The target is bacterial 6-carboxy-5,6,7,8-tetrahydropterin synthase: MEKEVCTLTRVYRFSAAHRLHSPRYSDEENRRIFGKCNNPKGHGHDYYIEVTVTGNIDSETGMIVSVDYLDRVVKEIIDELDHKRLDIEVPYFMEFQPSGENIVKYLWLQLEQRIKGVKLFHLKLWETRDNYFEFFKEE

The starting design is a 63-residue minibinder: QSLSDLPSERFELDDYNYAIIYLDPETGEAWLHISSEEIIGDGFFEFYDTLDEAYEALEEYVR

Structure prediction before any mutation:
Amino acid sequence: MEKEVCTLTRVYRFSAAHRLHSPRYSDEENRRIFGKCNNPKGHGHDYYIEVTVTGNIDSETGMIVSVDYLDRVVKEIIDELDHKRLDIEVPYFMEFQPSGENIVKYLWLQLEQRIKGVKLFHLKLWETRDNYFEFFKEE
Amino acid sequence: QSLSDLPSERFELDDYNYAIIYLDPETGEAWLHISSEEIIGDGFFEFYDTLDEAYEALEEYVR
């Protein structure tokens, strides 16, 4: 018998600047590898994050989770990134390149710790119209 | 500090698209933020050495 799965996806937005740079590379290598993202003053994007959670439908409310609760948890986390220069203002990104891959992974790690009562199912982070990054854990 | 704490000016480009220019009054440096109230788009921030350069970039963008 097939198991029923219900998900809720909410979309959030934040804007952030970043610089991608490695001291192990020459200036020429950094420009070649990172392109516009190597600009010493930084460069930024409007990011859109699709947060997908799964859980049982509550028999009293008919919901997997309160939207207000989910929004509060997610917004608290993304507010720490919003209008920030990630590589110099966010401790995690002082250690890890603030690439789209590492940003979506960071969001997963933060959300996984904070969301209660439902399970984090999938993240999709749009950096531009042309590219997005997904993160999930296989079970 | 955060860009959102800086003095800024907002420009409505059309019904959905806008620009914000942020000024760092201590350095004279500026940022141009092109963005939208709509869903997924190509919104971006760019840094400029002066406010005038940010205004020039906005003019180029809307041309």
């Amino acid at each position: 018998m097939e198991k029923e799965v219900c998900t809720l996806t909410r979309v959030y937005r934040f804007s952030a600047a970043h610089r991608l740079h490695s001291p192990r590379y020459s200036d020429e290598e950094n420009r070649r590898i990172f392109g516009k993202c190597n600009n010493p003053k930084g460069h930024g994007h409007d990011y859109y994050i699709e947060v997908t959670v799964t859980g049982n439908i509550d028999s009293e409310t008919g919901m997997i989770v309160s939207v207000d609760y989910l929004d509060r948890v997610v917004k608290e986390i993304i507010d720490e990134l919003d209008h920030k220069r990630l590589d110099i203002e966010v401790p995690y990104f002082m250690e890890f390149q603030p690439s789209g891959e590492n940003i979506v992974k960071y969001l997963w790690l933060q959300l996984e710790q904070r969301i209660k009562g439902v399970k984090l199912f999938h993240l999709k982070l749009w950096e531009t119209r042309d590219n997005y990054f997904e993160f999930f854990k296989e079970e | 500090q955060s860009l959102s704490d800086l003095p800024s000016e907002r420009f409505e480009l059309d019904d959905y698209n806008y620009a914000i220019i942020y000024l760092d009054p201590e350095t004279g440096e500026a940022w141009l933020h092109i963005s939208s109230e709509e869903i997924i788009g190509d919104g971006f921030f760019e840094f400029y050495d002066t406010l005038d350069e940010a205004y020039e970039a906005l003019e180029e963008y809307v041309r």

All structures and binding effects described here are computed, not measured.

Is L3I/F47G a neutral change as far as binding goes? No, it is predicted to be beneficial, and becomes the running best. Binder Ile3 keeps leucine's packing and backbone hydrogen bond with target His83. Binder Phe47 lies against target Lys41, whereas Gly47 hydrogen-bonds through its backbone to target Asn39 and Gly42, and binder Glu29 takes over against the lysine. Removing the ring may let the strand approach more closely, though neither substitution is tested alone.

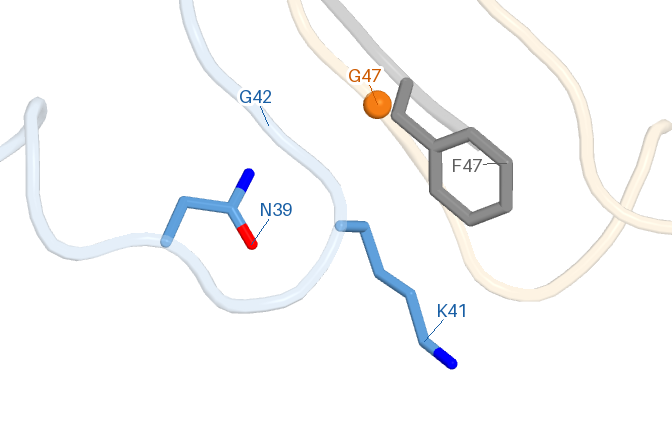
F47G beside target Asn39, Lys41 and Gly42, with the old side chain gray, the new orange and target residues blue. The close-ups each come from a single predicted structure, whose polar contacts are dashed; some don't hold up in repeat predictions, and the text doesn't count them.

Is the F44L variant a poorer binder than the running best? No, it is predicted to be about equivalent, and is not kept. Binder Phe44, on a strand, only grazes target Gly44, His45 and Asp46, and leucine makes no lasting contact. The ring probably contributes little.

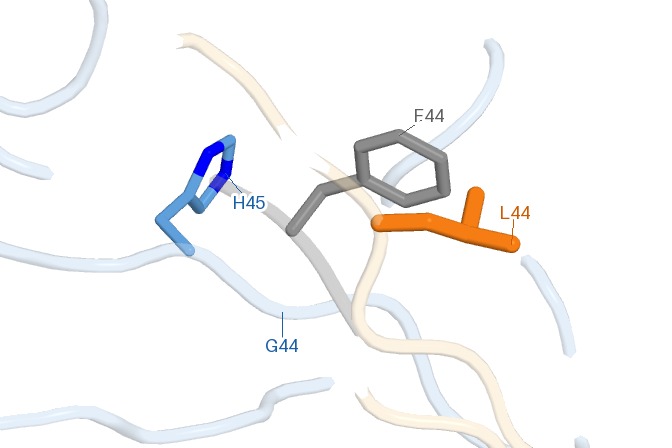
F44L near target Gly44 and His45.

Should S35G/F45Y go into the affinity-maturation round? No; in the model it undermines binding. Glycine removes the hydrogen bonds from binder Ser35 to target Arg13 and Asp46. On a neighboring strand, Phe45 packs against target Ser15, Gly44 and His83; tyrosine adds hydrogen bonds to Ser15 and His83 but no longer packs on the latter. These new bonds may not repay the losses.

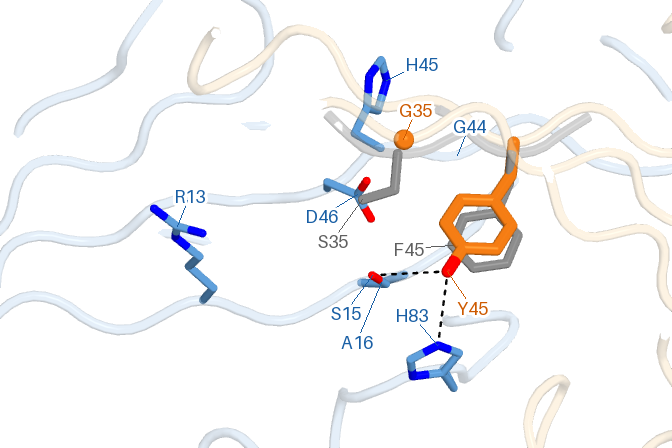
S35G/F45Y among target residues including Arg13, Ser15, Asp46 and His83.

What happens to binding in the I39P variant? It is predicted to go up, and the substitution is kept. Binder Ile39, in a loop, only brushes target Arg129, while proline rests against target Tyr48. Nearby, binder Glu38 and Asp42 gain hydrogen bonds to target Arg13 and Arg129, respectively. Proline restricts the backbone and may hold the loop in a favorable shape.

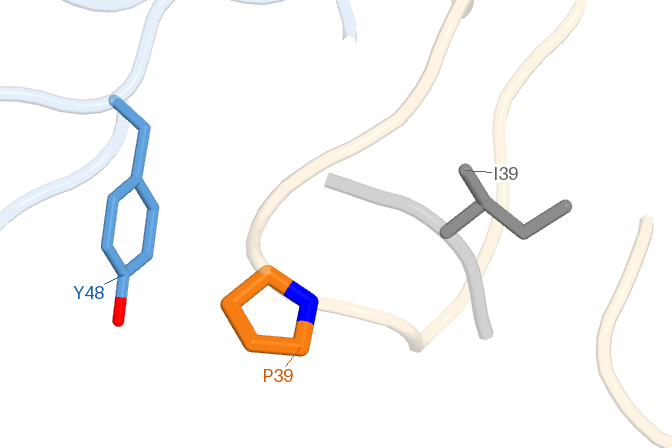
I39P beside target Tyr48, with the old binder laid onto the new pose.

Can I order S4Q/F44Y/F45Y without worrying about losing binding? No, binding is expected to drop. Binder Gln4 touches target His83 as serine does, and Tyr44 stays as peripheral as phenylalanine. Binder Tyr45 hydrogen-bonds to target His83 but gives up packing on it and on Ala17. That trade is a plausible cause, although the other substitutions may contribute.

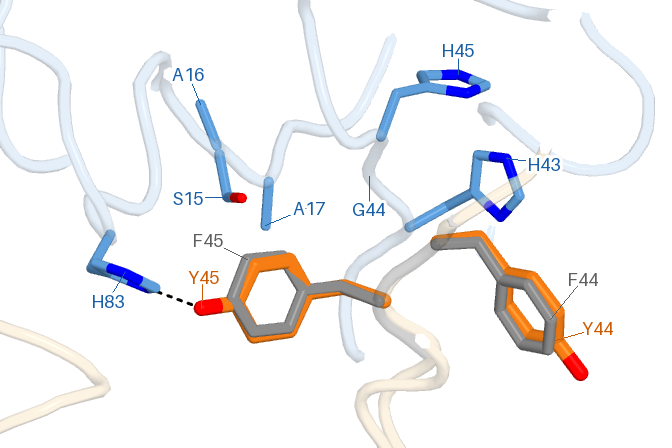
F44Y/F45Y near target Ser15, Ala17, Gly44 and His83.

Is H33Q/F45S neutral for binding? No, it is predicted to be strongly detrimental. Binder His33, on a strand, hydrogen-bonds to target Asp46, and glutamine bonds to target His83 instead. Binder Ser45 keeps the backbone pairing with target Gly44 but loses all of phenylalanine's packing across target Ser15, Ala16, Ala17, Gly44 and His83. Both the uncovered surface and the lost aspartate bond could be costly.

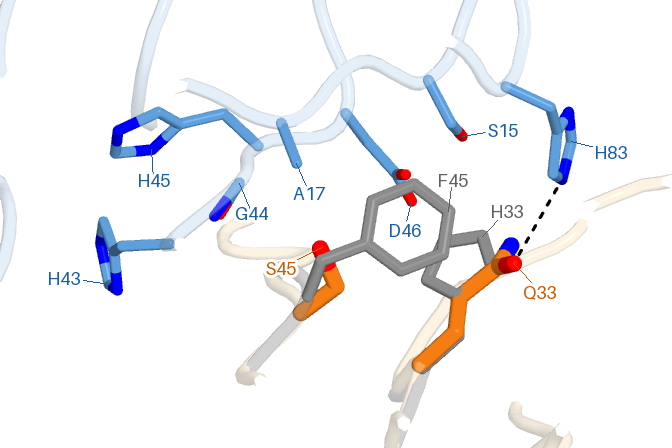
H33Q/F45S with target Ser15, Ala17, Gly44, Asp46 and His83.

Is the F44D variant a poorer binder than the running best? Yes, the prediction is poorer. Like phenylalanine, binder Asp44 hardly reaches the target, but its neighbor Gly43 loses a backbone bond to target Asp46, and binder Pro39 stops packing on target Tyr48. Leucine loses the same Gly43 bond without a penalty, so the cause may instead be aspartate's charge or its poor fit to a strand.

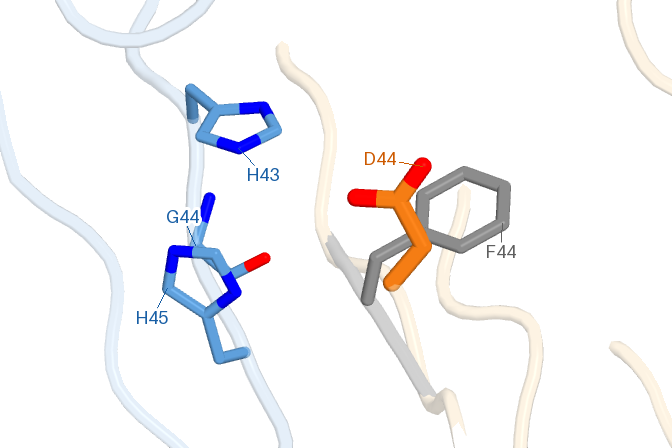
F44D near target His43, Gly44 and His45.

Should I40Y/G41A go into the affinity-maturation round? Yes; it is predicted to boost binding, and both substitutions join the running best. Binder Ile40, in the loop, packs against target Tyr48 and Trp126. Tyrosine keeps both, extends to target Val11, and hydrogen-bonds to target Glu50 and, through its backbone, to Tyr48. Binder Ala41 loses glycine's backbone bond to target Arg129, and Pro39 no longer packs on Tyr48. A ring with a polar tip seems well suited to this aromatic patch bordered by an acid.

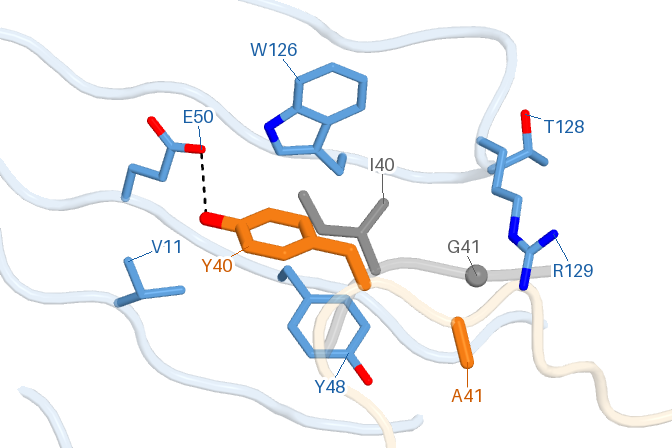
I40Y/G41A with target Val11, Tyr48, Glu50, Trp126 and Arg129.

What happens to binding in the E38M/A41Y/F45Y variant? The model says it goes down. Binder Met38 keeps glutamate's backbone bond to target Tyr48, and Tyr41, like alanine, only skims the target. Binder Tyr45 again swaps packing on target His83 for a hydrogen bond, while gaining contact with target Ala17. All three variants with this tyrosine fare worse, which casts suspicion on it, but none isolates it.

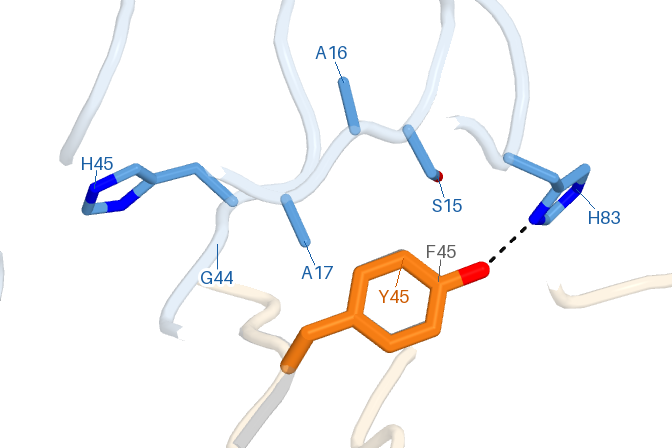
F45Y with target Ser15, Ala17, Gly44 and His83.

Can I order Y40G without worrying about losing binding? No, predicted binding falls sharply. Binder Gly40 makes only backbone bonds, to target Tyr48 and Arg129. The packing on target Val11, Tyr48 and Trp126 disappears, along with the bond to Glu50. This single substitution shows how much the model relies on the tyrosine side chain, though glycine may also loosen the loop.

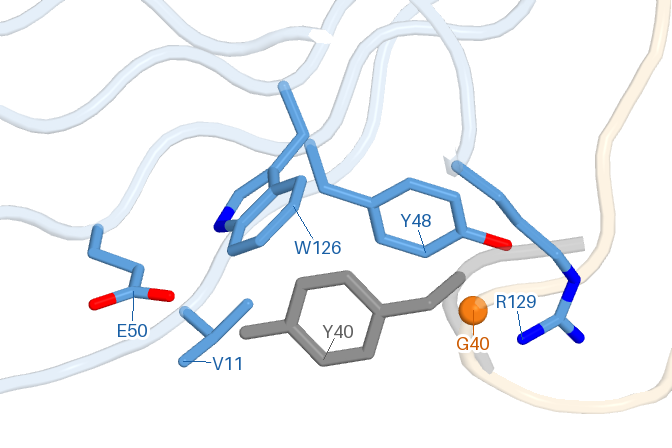
Y40G beside target Val11, Tyr48, Glu50 and Trp126.

Is I3V/Y22W a neutral change? No, it is computed to be very detrimental. Binder Val3 retains isoleucine's packing and backbone bond with target His83. On a binder strand, Tyr22 makes only slight contact with that histidine, while tryptophan packs against it. The contacts do not explain so large a drop; disturbed packing within the binder is one possibility.

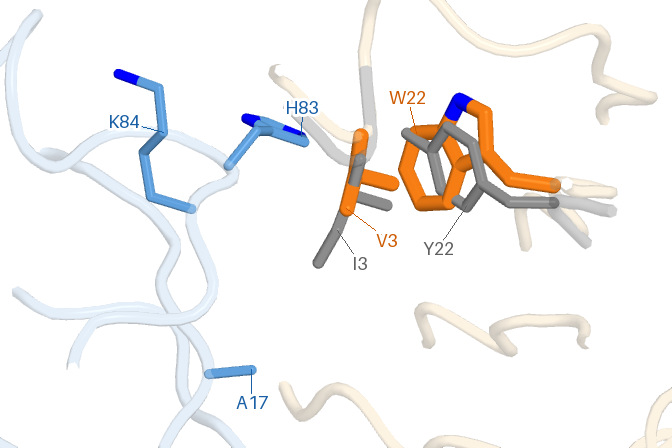
I3V/Y22W near target Ala17, His83 and Lys84.

Is the S4T/S35A variant a poorer binder than the running best? Yes, it is modelled as poorer. Binder Thr4 preserves serine's contact with target His83, but Ala35 has no hydroxyl to bond with target Arg13 and Asp46. As with glycine at this position, leaving those charged groups without their partner is the likeliest explanation, though each comes with a second substitution.

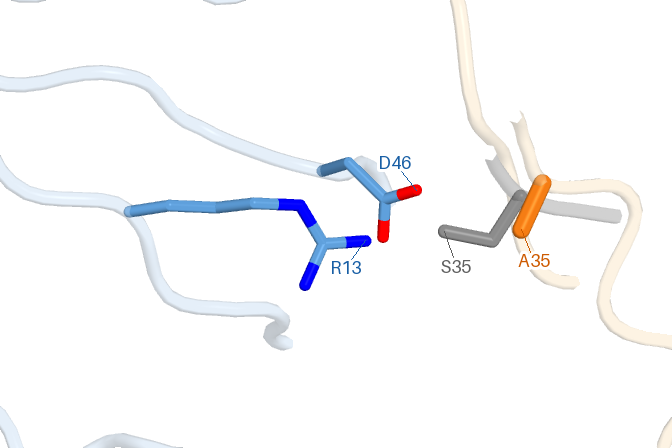
S35A beside target Arg13 and Asp46.

Should Y22F go into the affinity-maturation round? No; it appears to weaken predicted binding. Binder Phe22 packs on target His83 more than tyrosine does, but binder Phe45 loses its own contact there, and binder Gly43 and Gly47 lose bonds to target Asp46 and Asn39. Together with the tryptophan variant, this suggests that pressing position 22 against the histidine is unhelpful, or that the tyrosine hydroxyl matters.

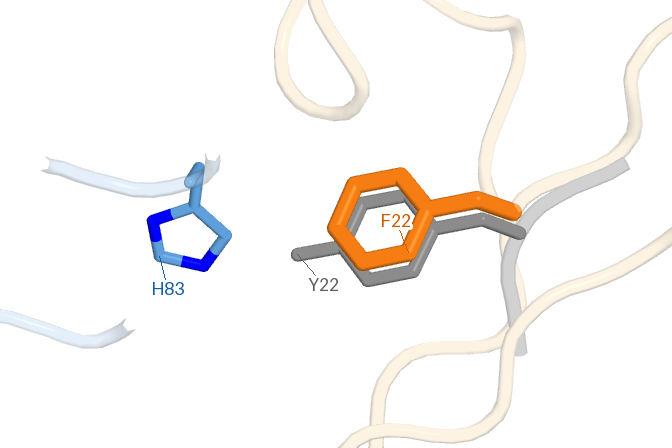
Y22F beside target His83.

What happens to binding in the Y40V variant? It is expected to go down. Binder Val40 is too short to replace tyrosine's packing or reach target Glu50, and merely grazes target Tyr48 and Arg129. Binder Pro39 and Ala41 settle onto Tyr48, and Ala41 also onto target Trp126, while binder Asp42 stops packing on target Thr128 and Arg129. This partial cover may explain why valine costs less than glycine.

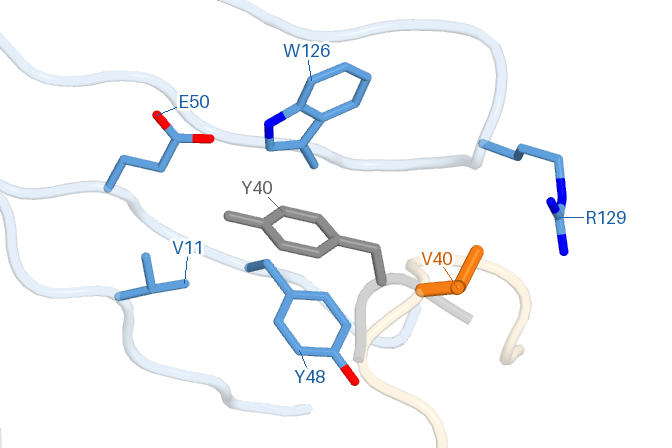
Y40V with target Val11, Tyr48, Glu50, Trp126 and Arg129.

Can I order D5E/W31I/F45L without worrying about losing binding? Yes, binding is predicted to improve, and all three substitutions are carried forward. Binder position 5 has no persistent target contact before or after. Binder Trp31, on a strand, lies against target Ala17 and Gly42, which isoleucine does not reach. Binder Leu45 keeps the backbone bond to target Gly44 and packs on Gly44 and His45, giving up Ser15, Ala16 and His83. The contacts do not account for the gain, though smaller hydrophobic side chains might let the strands seat more comfortably.

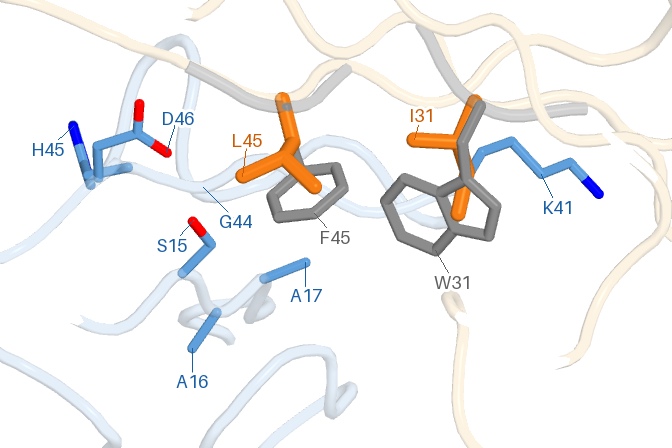
W31I/F45L near target Ser15, Ala17, Gly44 and His45.

Is I3V/H33A/E46Q neutral as far as binding goes? No, it is predicted to be highly detrimental. Binder Val3 again keeps its contacts with target His83, but Ala33 loses histidine's bond to target Asp46. Binder Gln46 still hydrogen-bonds to target His43, without glutamate's packing there or its bond to target Asn39. The lost polar contacts are plausible causes, yet Val3 also appears in an earlier steep drop, so the blame cannot be assigned.

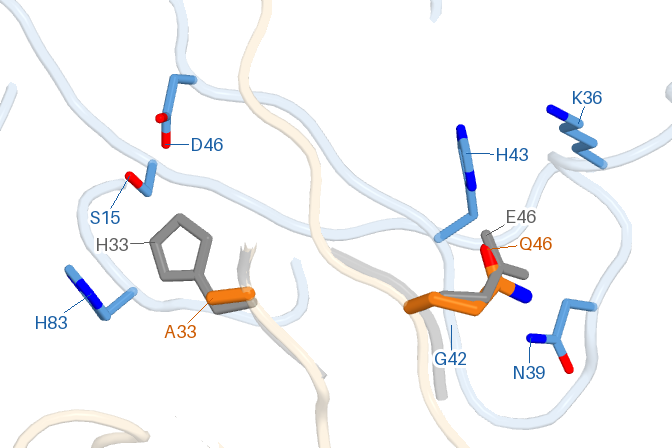
H33A/E46Q with target Asn39, His43 and Asp46.

The best design overall combines L3I, D5E, W31I, I39P, I40Y, G41A, F45L and F47G, and is predicted to bind far better than the start, with a confidently modelled interface: QSISELPSERFELDDYNYAIIYLDPETGEAILHISSEEPYADGFLEGYDTLDEAYEALEEYVR

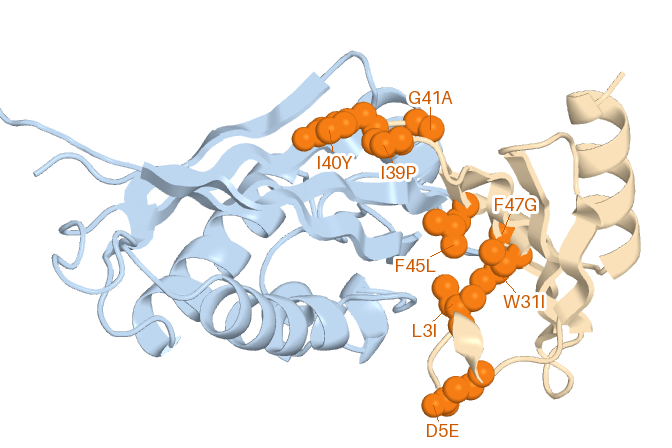
The final complex, with the target pale blue, the binder pale orange and side chains that differ from the start as orange spheres.

The predictions favor a binder that pairs its backbone with target Gly42, Gly44 and Asp46 through positions 47, 45 and 43, and covers target Val11, Tyr48 and Trp126 with a tyrosine at 40 that also reaches Glu50. That tyrosine is the best-supported side chain, and proline just before it helps. Less certainly, since they change only alongside other residues, the predictions favor Ser35 for target Arg13 and Asp46, His33 for Asp46, Glu46 for Asn39 and His43, glycine at 47, and a nonpolar leucine or phenylalanine at 45. Near target His83, they favor keeping binder Ile3 and Tyr22.

The changes to avoid, by these predictions, are shrinking binder position 40, replacing Tyr22, and putting aspartate at 44, where leucine is tolerated. Tyrosine or serine at 45, valine at 3, and loss of the hydrogen-bonding side chains at 33 and 35 are also suspect, as they occur only in designs predicted to bind less well.